# Designing a nanobody against a DUF4440 protein

The target is a DUF4440 domain-containing protein from Alphaproteobacteria, and the sequence used here may be just one domain of it.

Target sequence: MDDDRVWNFETGLWKASEERYHERVDPECIMALSHAPYLFQGEAAVEAVTGTPEWDEVSFSNRSISRPQEGLIVVGYEVDAHKGDTRFRAACTSVYRRIEHEEWTVVQHAQIARDMADAG

Starting nanobody (VHH, 122 residues): EVQLVESGGRLVRTGGSLRLSCAASGFTFRILVMGWFRQAPGKEREVVAAIDIREGTTWHADSVKGRFTISRDNAKNTVYLQMNSLKPEDTAVYYCAAMTRAGSGGNPYDYWGQGTQVTVSS

This is the structural model for those sequences.
Amino acid sequence: MDDDRVWNFETGLWKASEERYHERVDPECIMALSHAPYLFQGEAAVEAVTGTPEWDEVSFSNRSISRPQEGLIVVGYEVDAHKGDTRFRAACTSVYRRIEHEEWTVVQHAQIARDMADAG
Amino acid sequence: EVQLVESGGRLVRTGGSLRLSCAASGFTFRILVMGWFRQAPGKEREVVAAIDIREGTTWHADSVKGRFTISRDNAKNTVYLQMNSLKPEDTAVYYCAAMTRAGSGGNPYDYWGQGTQVTVSS
Repeated sequence: MDDDRVWNFETGLWKASEERYHERVDPECIMALSHAPYLFQGEAAVEAVTGTPEWDEVSFSNRSISRPQEGLIVVGYEVDAHKGDTRFRAACTSVYRRIEHEEWTVVQHAQIARDMADAG
Repeated sequence: EVQLVESGGRLVRTGGSLRLSCAASGFTFRILVMGWFRQAPGKEREVVAAIDIREGTTWHADSVKGRFTISRDNAKNTVYLQMNSLKPEDTAVYYCAAMTRAGSGGNPYDYWGQGTQVTVSS
């Protein structure tokens, strides 16, 4: 998966309005997110990356990609997301693994929130 | 789609115990996580405890750890908050909340109950 496809895929996790969002997150995924219970695994992790709310604008900065072995991609970035007057900023990591035939899933995602948004 | 109804809030003495209940109805098969939040007058709403409905994993805020316990009865679509060793600072409206669509960034709890008042007197 080339770099542009990686970033399109990662954007899809933040603006995932598609009904197939569970196919992008591996059932074995573990996530650390900014809201309780903070650690998500199993089906909760599969569902956790699709944005609720759906963000209107999402931008990534300080982007980094590492390919430590065949079939494994690690990304790091800062996200700046907006919905109306609500803003969310975080430093993030994700890990992708290849499951078959150029198909990739997220197996790890983490967020360190930079601002605590007041959005409900 | 999903409705949450809290019950059990009342006046108790410092050091006392109380059990809150939250019954879920509607499309409950969509619920991934349920949580208890509280809001004291003049303060922001804060998370107290949460539970993964399917795997049973729990989380508790440091301010209540060891005193409060979240639990579930999936057959009744109900979660509980057992509150022991209550302190005046636990006085708040307690809200049940459910997460049916998890999301990155925002507050992913998309369904909320009406709240139940807990008052802890000296």

The site on the target takes in a loop from H35 to Y38, a strand carrying F40, a helix bearing the acidic E43 and E47, and the surface around W14. The nanobody meets it with its binding loops, CDR1, CDR2 and CDR3, and a little framework. Numbering runs sequentially along each chain.

All structures and binding effects here are computed, not measured, and may be mistaken. Each mutant is made from, and compared with, the best design so far, called the working design.

1. What does A50->Y/E55->H do, given that framework A50 rests on target A36 and P37, and CDR2's E55 grazes target Q41 to E43? Prediction: The mutant ranks lower, and the starting design stays. No reliable pose emerges, so contacts cannot explain the result. Tyrosine may be too bulky against the target loop, though the histidine could also be responsible.

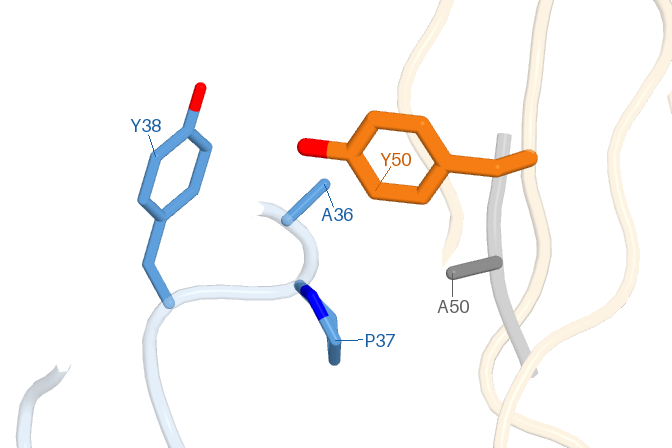
Close-up of A50->Y, with the old side chain in gray, the new one in orange and target A36, P37 and Y38 in blue. These views use one predicted model apiece and draw its polar contacts as dashes; only those that persist from model to model count as bonds in the text.

2. In CDR3, S104 lies against target W14 and P108 against target H35, so how does S104->V/P108->A fare? Prediction: The modelled interface improves, and this becomes the working design. V104 nestles among target L13, W14, L33 and H109, and its backbone hydrogen-bonds to Q111, while A108 only skims target H35. Elsewhere, binder R54, R101 and A102 gain contacts with target E47, P53 and T52, respectively. Valine plausibly suits this largely hydrophobic patch better than serine, but removing the proline may also let the loop settle.

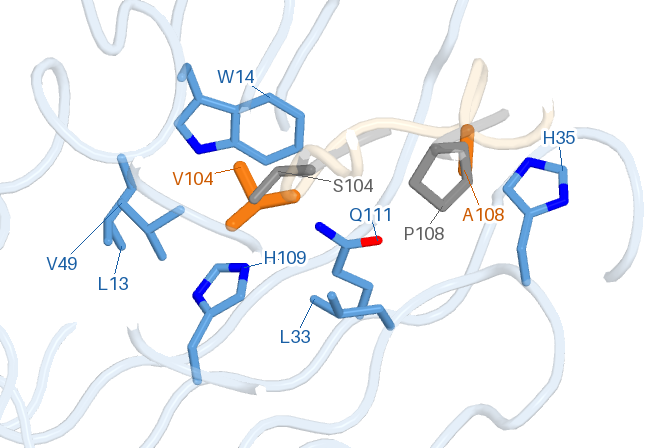
S104->V/P108->A beside target L13, W14, L33, H35, H109 and Q111.

3. What follows from R101->Q/G105->R, where binder R101 leans on target P53 and G105 brushes target W14, W55, F88 and Q111? Prediction: This is a far poorer predicted binder and is dropped. It cannot be placed on the target with confidence. One possibility is that a long, charged arginine fits badly where glycine sits beside aromatic rings.

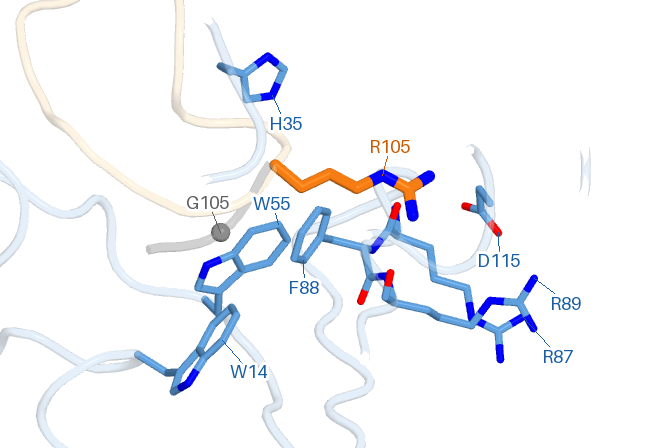
G105->R laid onto the earlier design's pose, near target W14, W55 and F88.

4. CDR1's V33 touches target P37, and CDR2's R54 forms a salt bridge with target E47. What happens with V33->A/R54->Y? Prediction: The pair is expected to enhance affinity and is carried forward. Y54 lies along target E43, A44 and E47, while A33 hardly reaches P37. Binder R30 takes over the salt bridge and L32 gains target F40 and A44, although CDR3 loses contacts with target H35, T52 and P53. The ring may cover the helix better, and the smaller alanine may let CDR1 move closer.

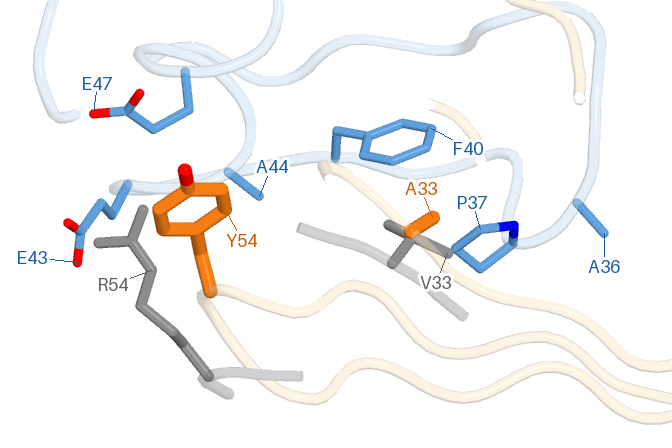
V33->A/R54->Y with target P37, F40, E43, A44 and E47.

5. How does G106->E play out, at a CDR3 glycine in faint contact with target W14, W55 and F88? Prediction: It is expected to hurt badly, so glycine stays. There is no dependable pose to inspect. Placing a carboxylate among aromatic rings is probably costly, and the loop may also need glycine's backbone freedom.

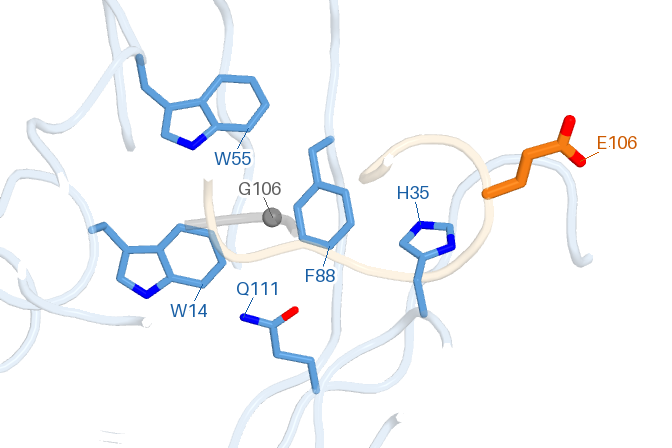
G106->E laid onto the earlier design's pose, beside target W14, W55 and F88.

6. Binder D52 sits against target F40, and G105 lightly touches target W14, W55 and Q111. What is the effect of D52->A/G105->Y? Prediction: The modelled interface deteriorates, and neither substitution is kept. Y105 does meet target W14, but A52 only grazes target P37 and L39. Binder L32 also loses target F40, and Y54 and E55 lose contacts with target E43. The new aromatic contact seems not to repay the looser fit on the strand and helix.

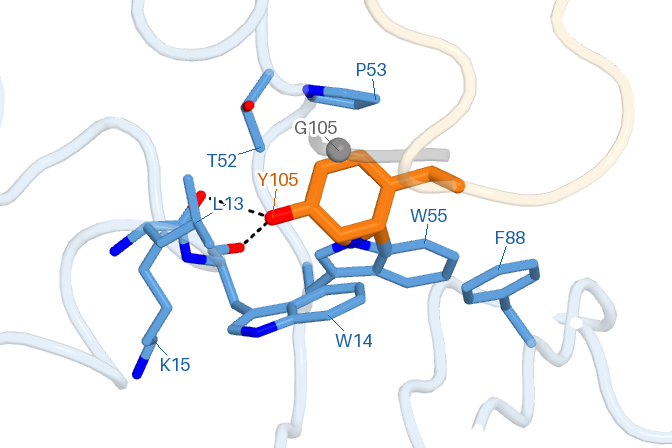
G105->Y near target W14, W55 and F88, with the old binder laid onto the new pose.

7. What about L32->I/E55->G? Binder L32 contacts target F40, A44, E47 and A48, while E55 hydrogen-bonds to the backbone of target E43 despite their like charges. Prediction: This mutant ranks lower and is set aside. I32 keeps only F40 and E47, and G55 makes no lasting contact. Isoleucine's earlier branch point may shorten its reach across the helix, and relieving the charge repulsion apparently does not make up for what is lost.

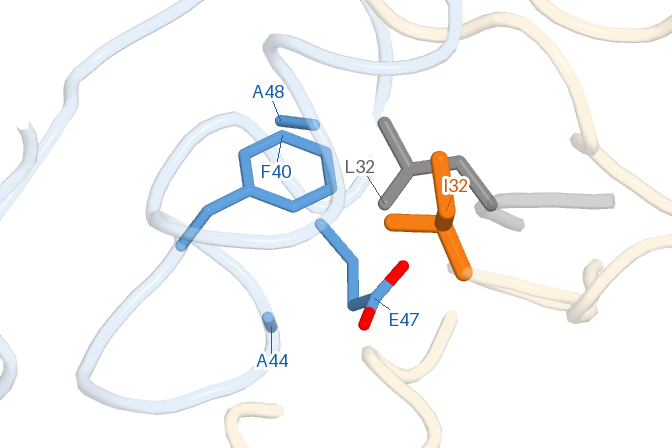
L32->I against target F40, A44, E47 and A48.

8. With binder E55 bonded to the backbone of target E43, and T57 just skirting target P37 and L39, what does E55->L/T57->W bring? Prediction: It is expected to reduce affinity sharply, leaving the working design unchanged. Both new side chains reach target Q41, and W57 also meets L39. However, binder L32 comes away from target F40, A44 and A48, suggesting that the altered CDR2 shifts the nanobody off a more valuable patch.

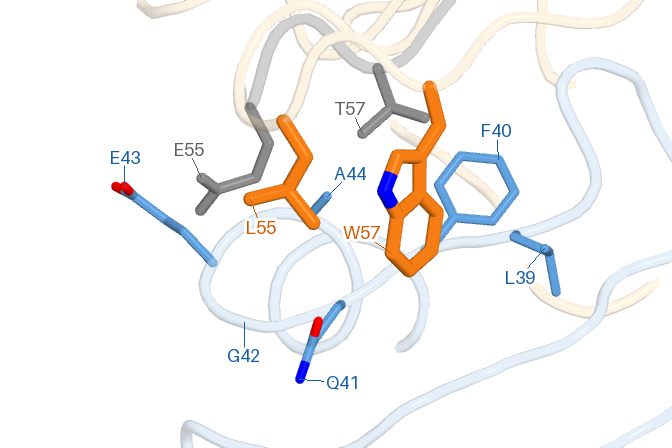
E55->L/T57->W alongside target residues L39 to A44.

9. How does R101->I/Y109->F compare? Binder R101 has only a glancing contact with target E54, whereas Y109 rests on target A36 and hydrogen-bonds to its backbone. Prediction: The mutant ranks far lower and is discarded. Its pose is uncertain. Phenylalanine lacks tyrosine's hydroxyl, so a lost hydrogen bond is a reasonable suspect, though the isoleucine may contribute.

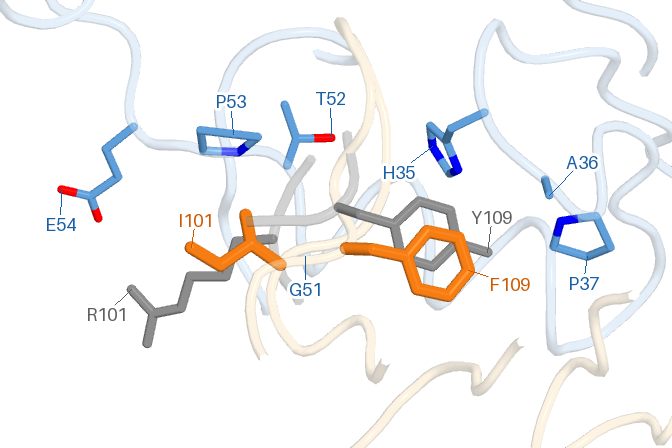
R101->I/Y109->F with target H35 to P37 and G51 to E54.

10. What does Y109->V do by itself, replacing the tyrosine that lies on target A36 and bonds to its backbone? Prediction: A large drop in affinity is expected, and Y109 is retained. No trustworthy pose results. This lone substitution shows that the position matters to the prediction, probably because valine supplies neither the ring's reach nor the hydroxyl.

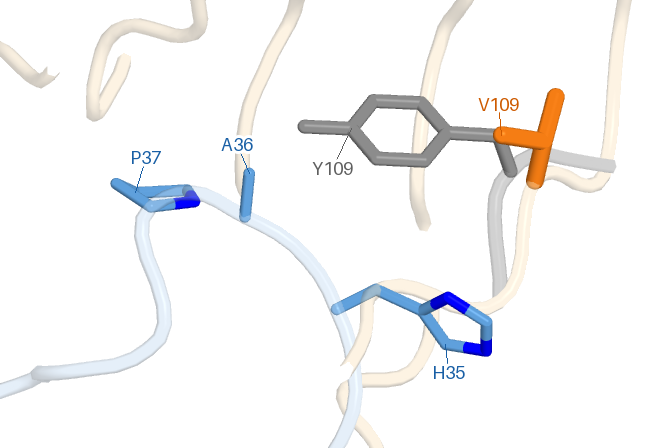
Y109->V laid onto the earlier design's pose, next to target H35, A36 and P37.

11. Binder Y54 covers target E43, A44 and E47, while V104 now touches target L13, M31, V49 and H109 and bonds through its backbone to Q111. What comes of restoring the starting residues with Y54->R/V104->S? Prediction: The modelled interface deteriorates greatly, so Y54 and V104 stay. R54 forms salt bridges with target E43 and E47, but binder R30 loses its own, and L32 loses target F40 and A44. S104 is left with target W14. Close nonpolar packing appears to be worth more here than charge pairing.

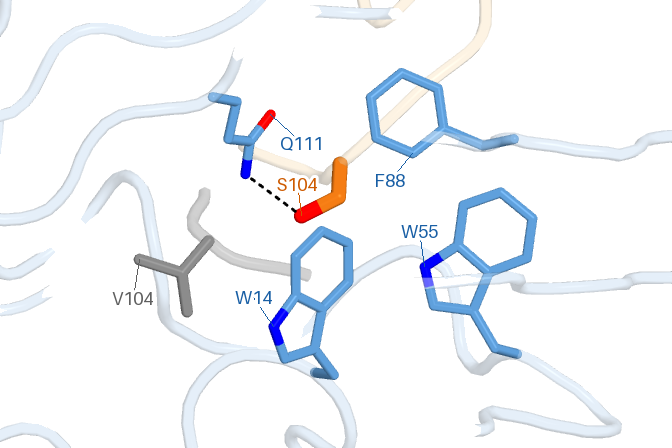
V104->S near target W14, W55, F88 and Q111, with the old binder laid onto the new pose.

12. Where does A33->L/D52->Y lead, when binder A33 scarcely meets target P37 and D52 lies against target F40? Prediction: The result is a much poorer predicted binder and is not kept. L33 contacts target P37 and F40, and Y52 contacts P37 and A44 and bonds to the backbone of L39. Yet binder L32 loses target F40 and A44, and A50 loses P37. The larger side chains seem to displace their neighbours from surface that is already covered.

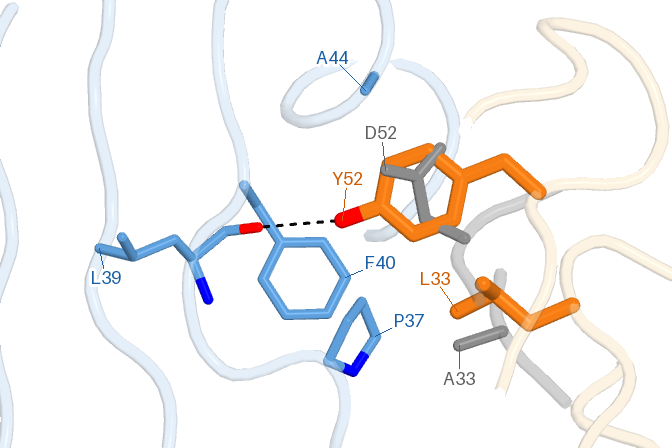
A33->L/D52->Y beside target P37, L39, F40 and A44.

13. What happens under G106->V/Y109->V, which changes both the glycine grazing target W14, W55 and F88 and the tyrosine bonded to target A36? Prediction: It ranks far below the working design, which stands. The model offers no convincing placement. Since Y109->V is already very costly alone, this says little about valine at binder position 106.

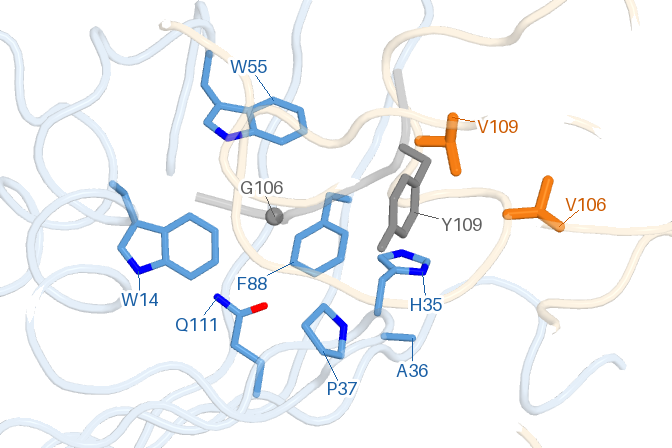
G106->V/Y109->V laid onto the earlier design's pose, with target W14, A36, W55 and F88.

14. How does R101->N fare, given that this CDR3 arginine only brushes target E54? Prediction: The substitution is expected to help and joins the working design. N101 hydrogen-bonds to the backbone of target E47. Binder N107 gains a bond to the backbone of target A48, V104 trades its bond with target Q111 for one with the L13 backbone, and D52 reaches target A44. The short amide probably seats CDR3 more snugly against the helix.

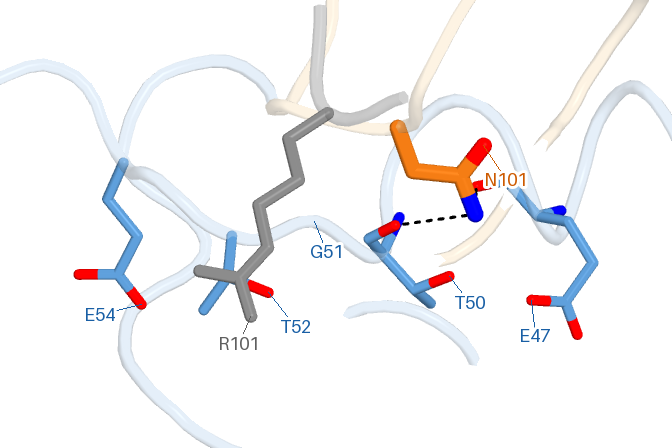
R101->N with target E47, T50, G51, T52 and E54.

15. Binder V104 sits among target L13, W14 and H109, bonded backbone to backbone with L13, and G106 just reaches target W55. What does V104->S/G106->P do? Prediction: Affinity is expected to fall steeply, and the mutant is dropped. Its pose is too uncertain to read. Serine would give up hydrophobic contact and proline would constrain the loop, so either could be the cause.

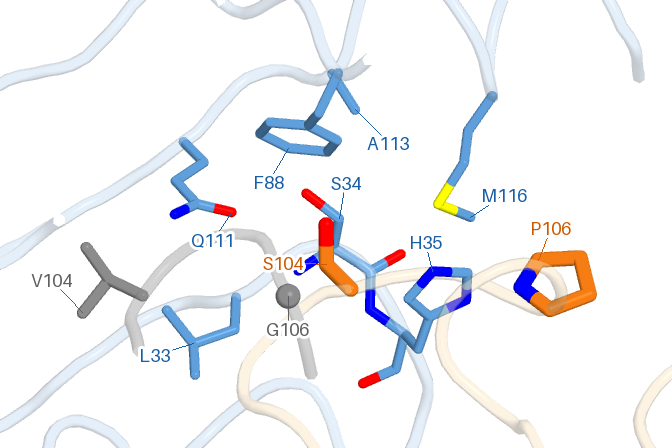
V104->S/G106->P laid onto the earlier design's pose, near target L33, H35, F88 and Q111.

16. What is the effect of G103->I/G106->M, where binder G103 skims target L13, A48, V49 and G51, and G106 skims target W55? Prediction: This is a poorer predicted binder, so both glycines remain. I103 finds target P53, and M106 finds target W55 and T86, but the hydrogen bonds from V104 to target L13 and from N107 to target A48 disappear. Binder Y109 also loses target H35. Making room for the side chains seems to pull CDR3 out of position.

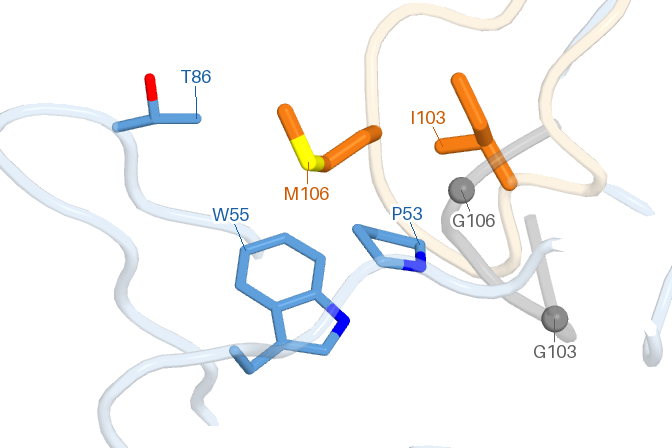
G103->I/G106->M with target P53, W55 and T86, the old binder laid onto the new pose.

The best design overall carries V33->A/R54->Y/R101->N/S104->V/P108->A. It ranks far higher than the start, although its predicted interface is only moderately confident.

Final sequence: EVQLVESGGRLVRTGGSLRLSCAASGFTFRILAMGWFRQAPGKEREVVAAIDIYEGTTWHADSVKGRFTISRDNAKNTVYLQMNSLKPEDTAVYYCAAMTNAGVGGNAYDYWGQGTQVTVSS

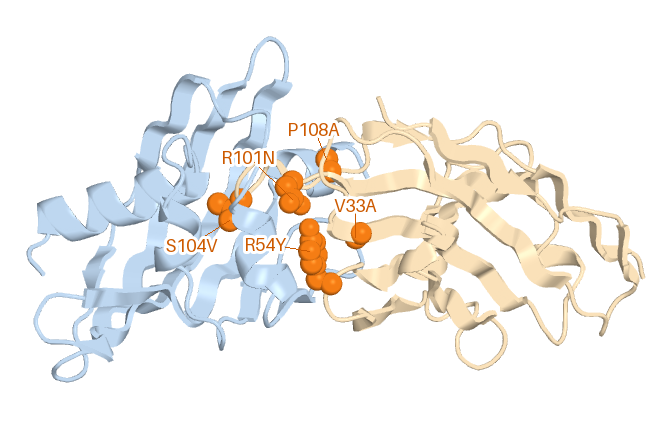
The whole final complex, with the target pale blue, the binder pale orange and side chains that differ from the start as orange spheres.

For this target, the predictions favor compact hydrophobic packing backed by hydrogen bonds to the target's backbone. Along the target helix and neighbouring F40, that means binder leucine at 32, a modestly sized aspartate at 52, tyrosine at 54, and the hydrogen-bonding E55, N101 and N107. The target's L13 and W14 patch suits a small hydrophobic residue, valine, at binder position 104. The target loop from H35 to Y38 is held by binder Y109, with its ring and hydroxyl, alongside A50 and the untested W59 and M99. The evidence is most direct for N101, G106 and Y109, each tested through a lone substitution, while the other preferences rest on paired substitutions or contacts alone.

The predictions argue against replacing the binder's Y109 or putting side chains on its glycines at 103, 105 and 106, particularly a glutamate at 106. Mutants adding bulk at binder positions 33, 50, 52 or 57 also rank lower. A new contact, even a salt bridge to the acidic helix, is not expected to pay if it pulls L32 off its patch or breaks CDR3's bonds to the target backbone.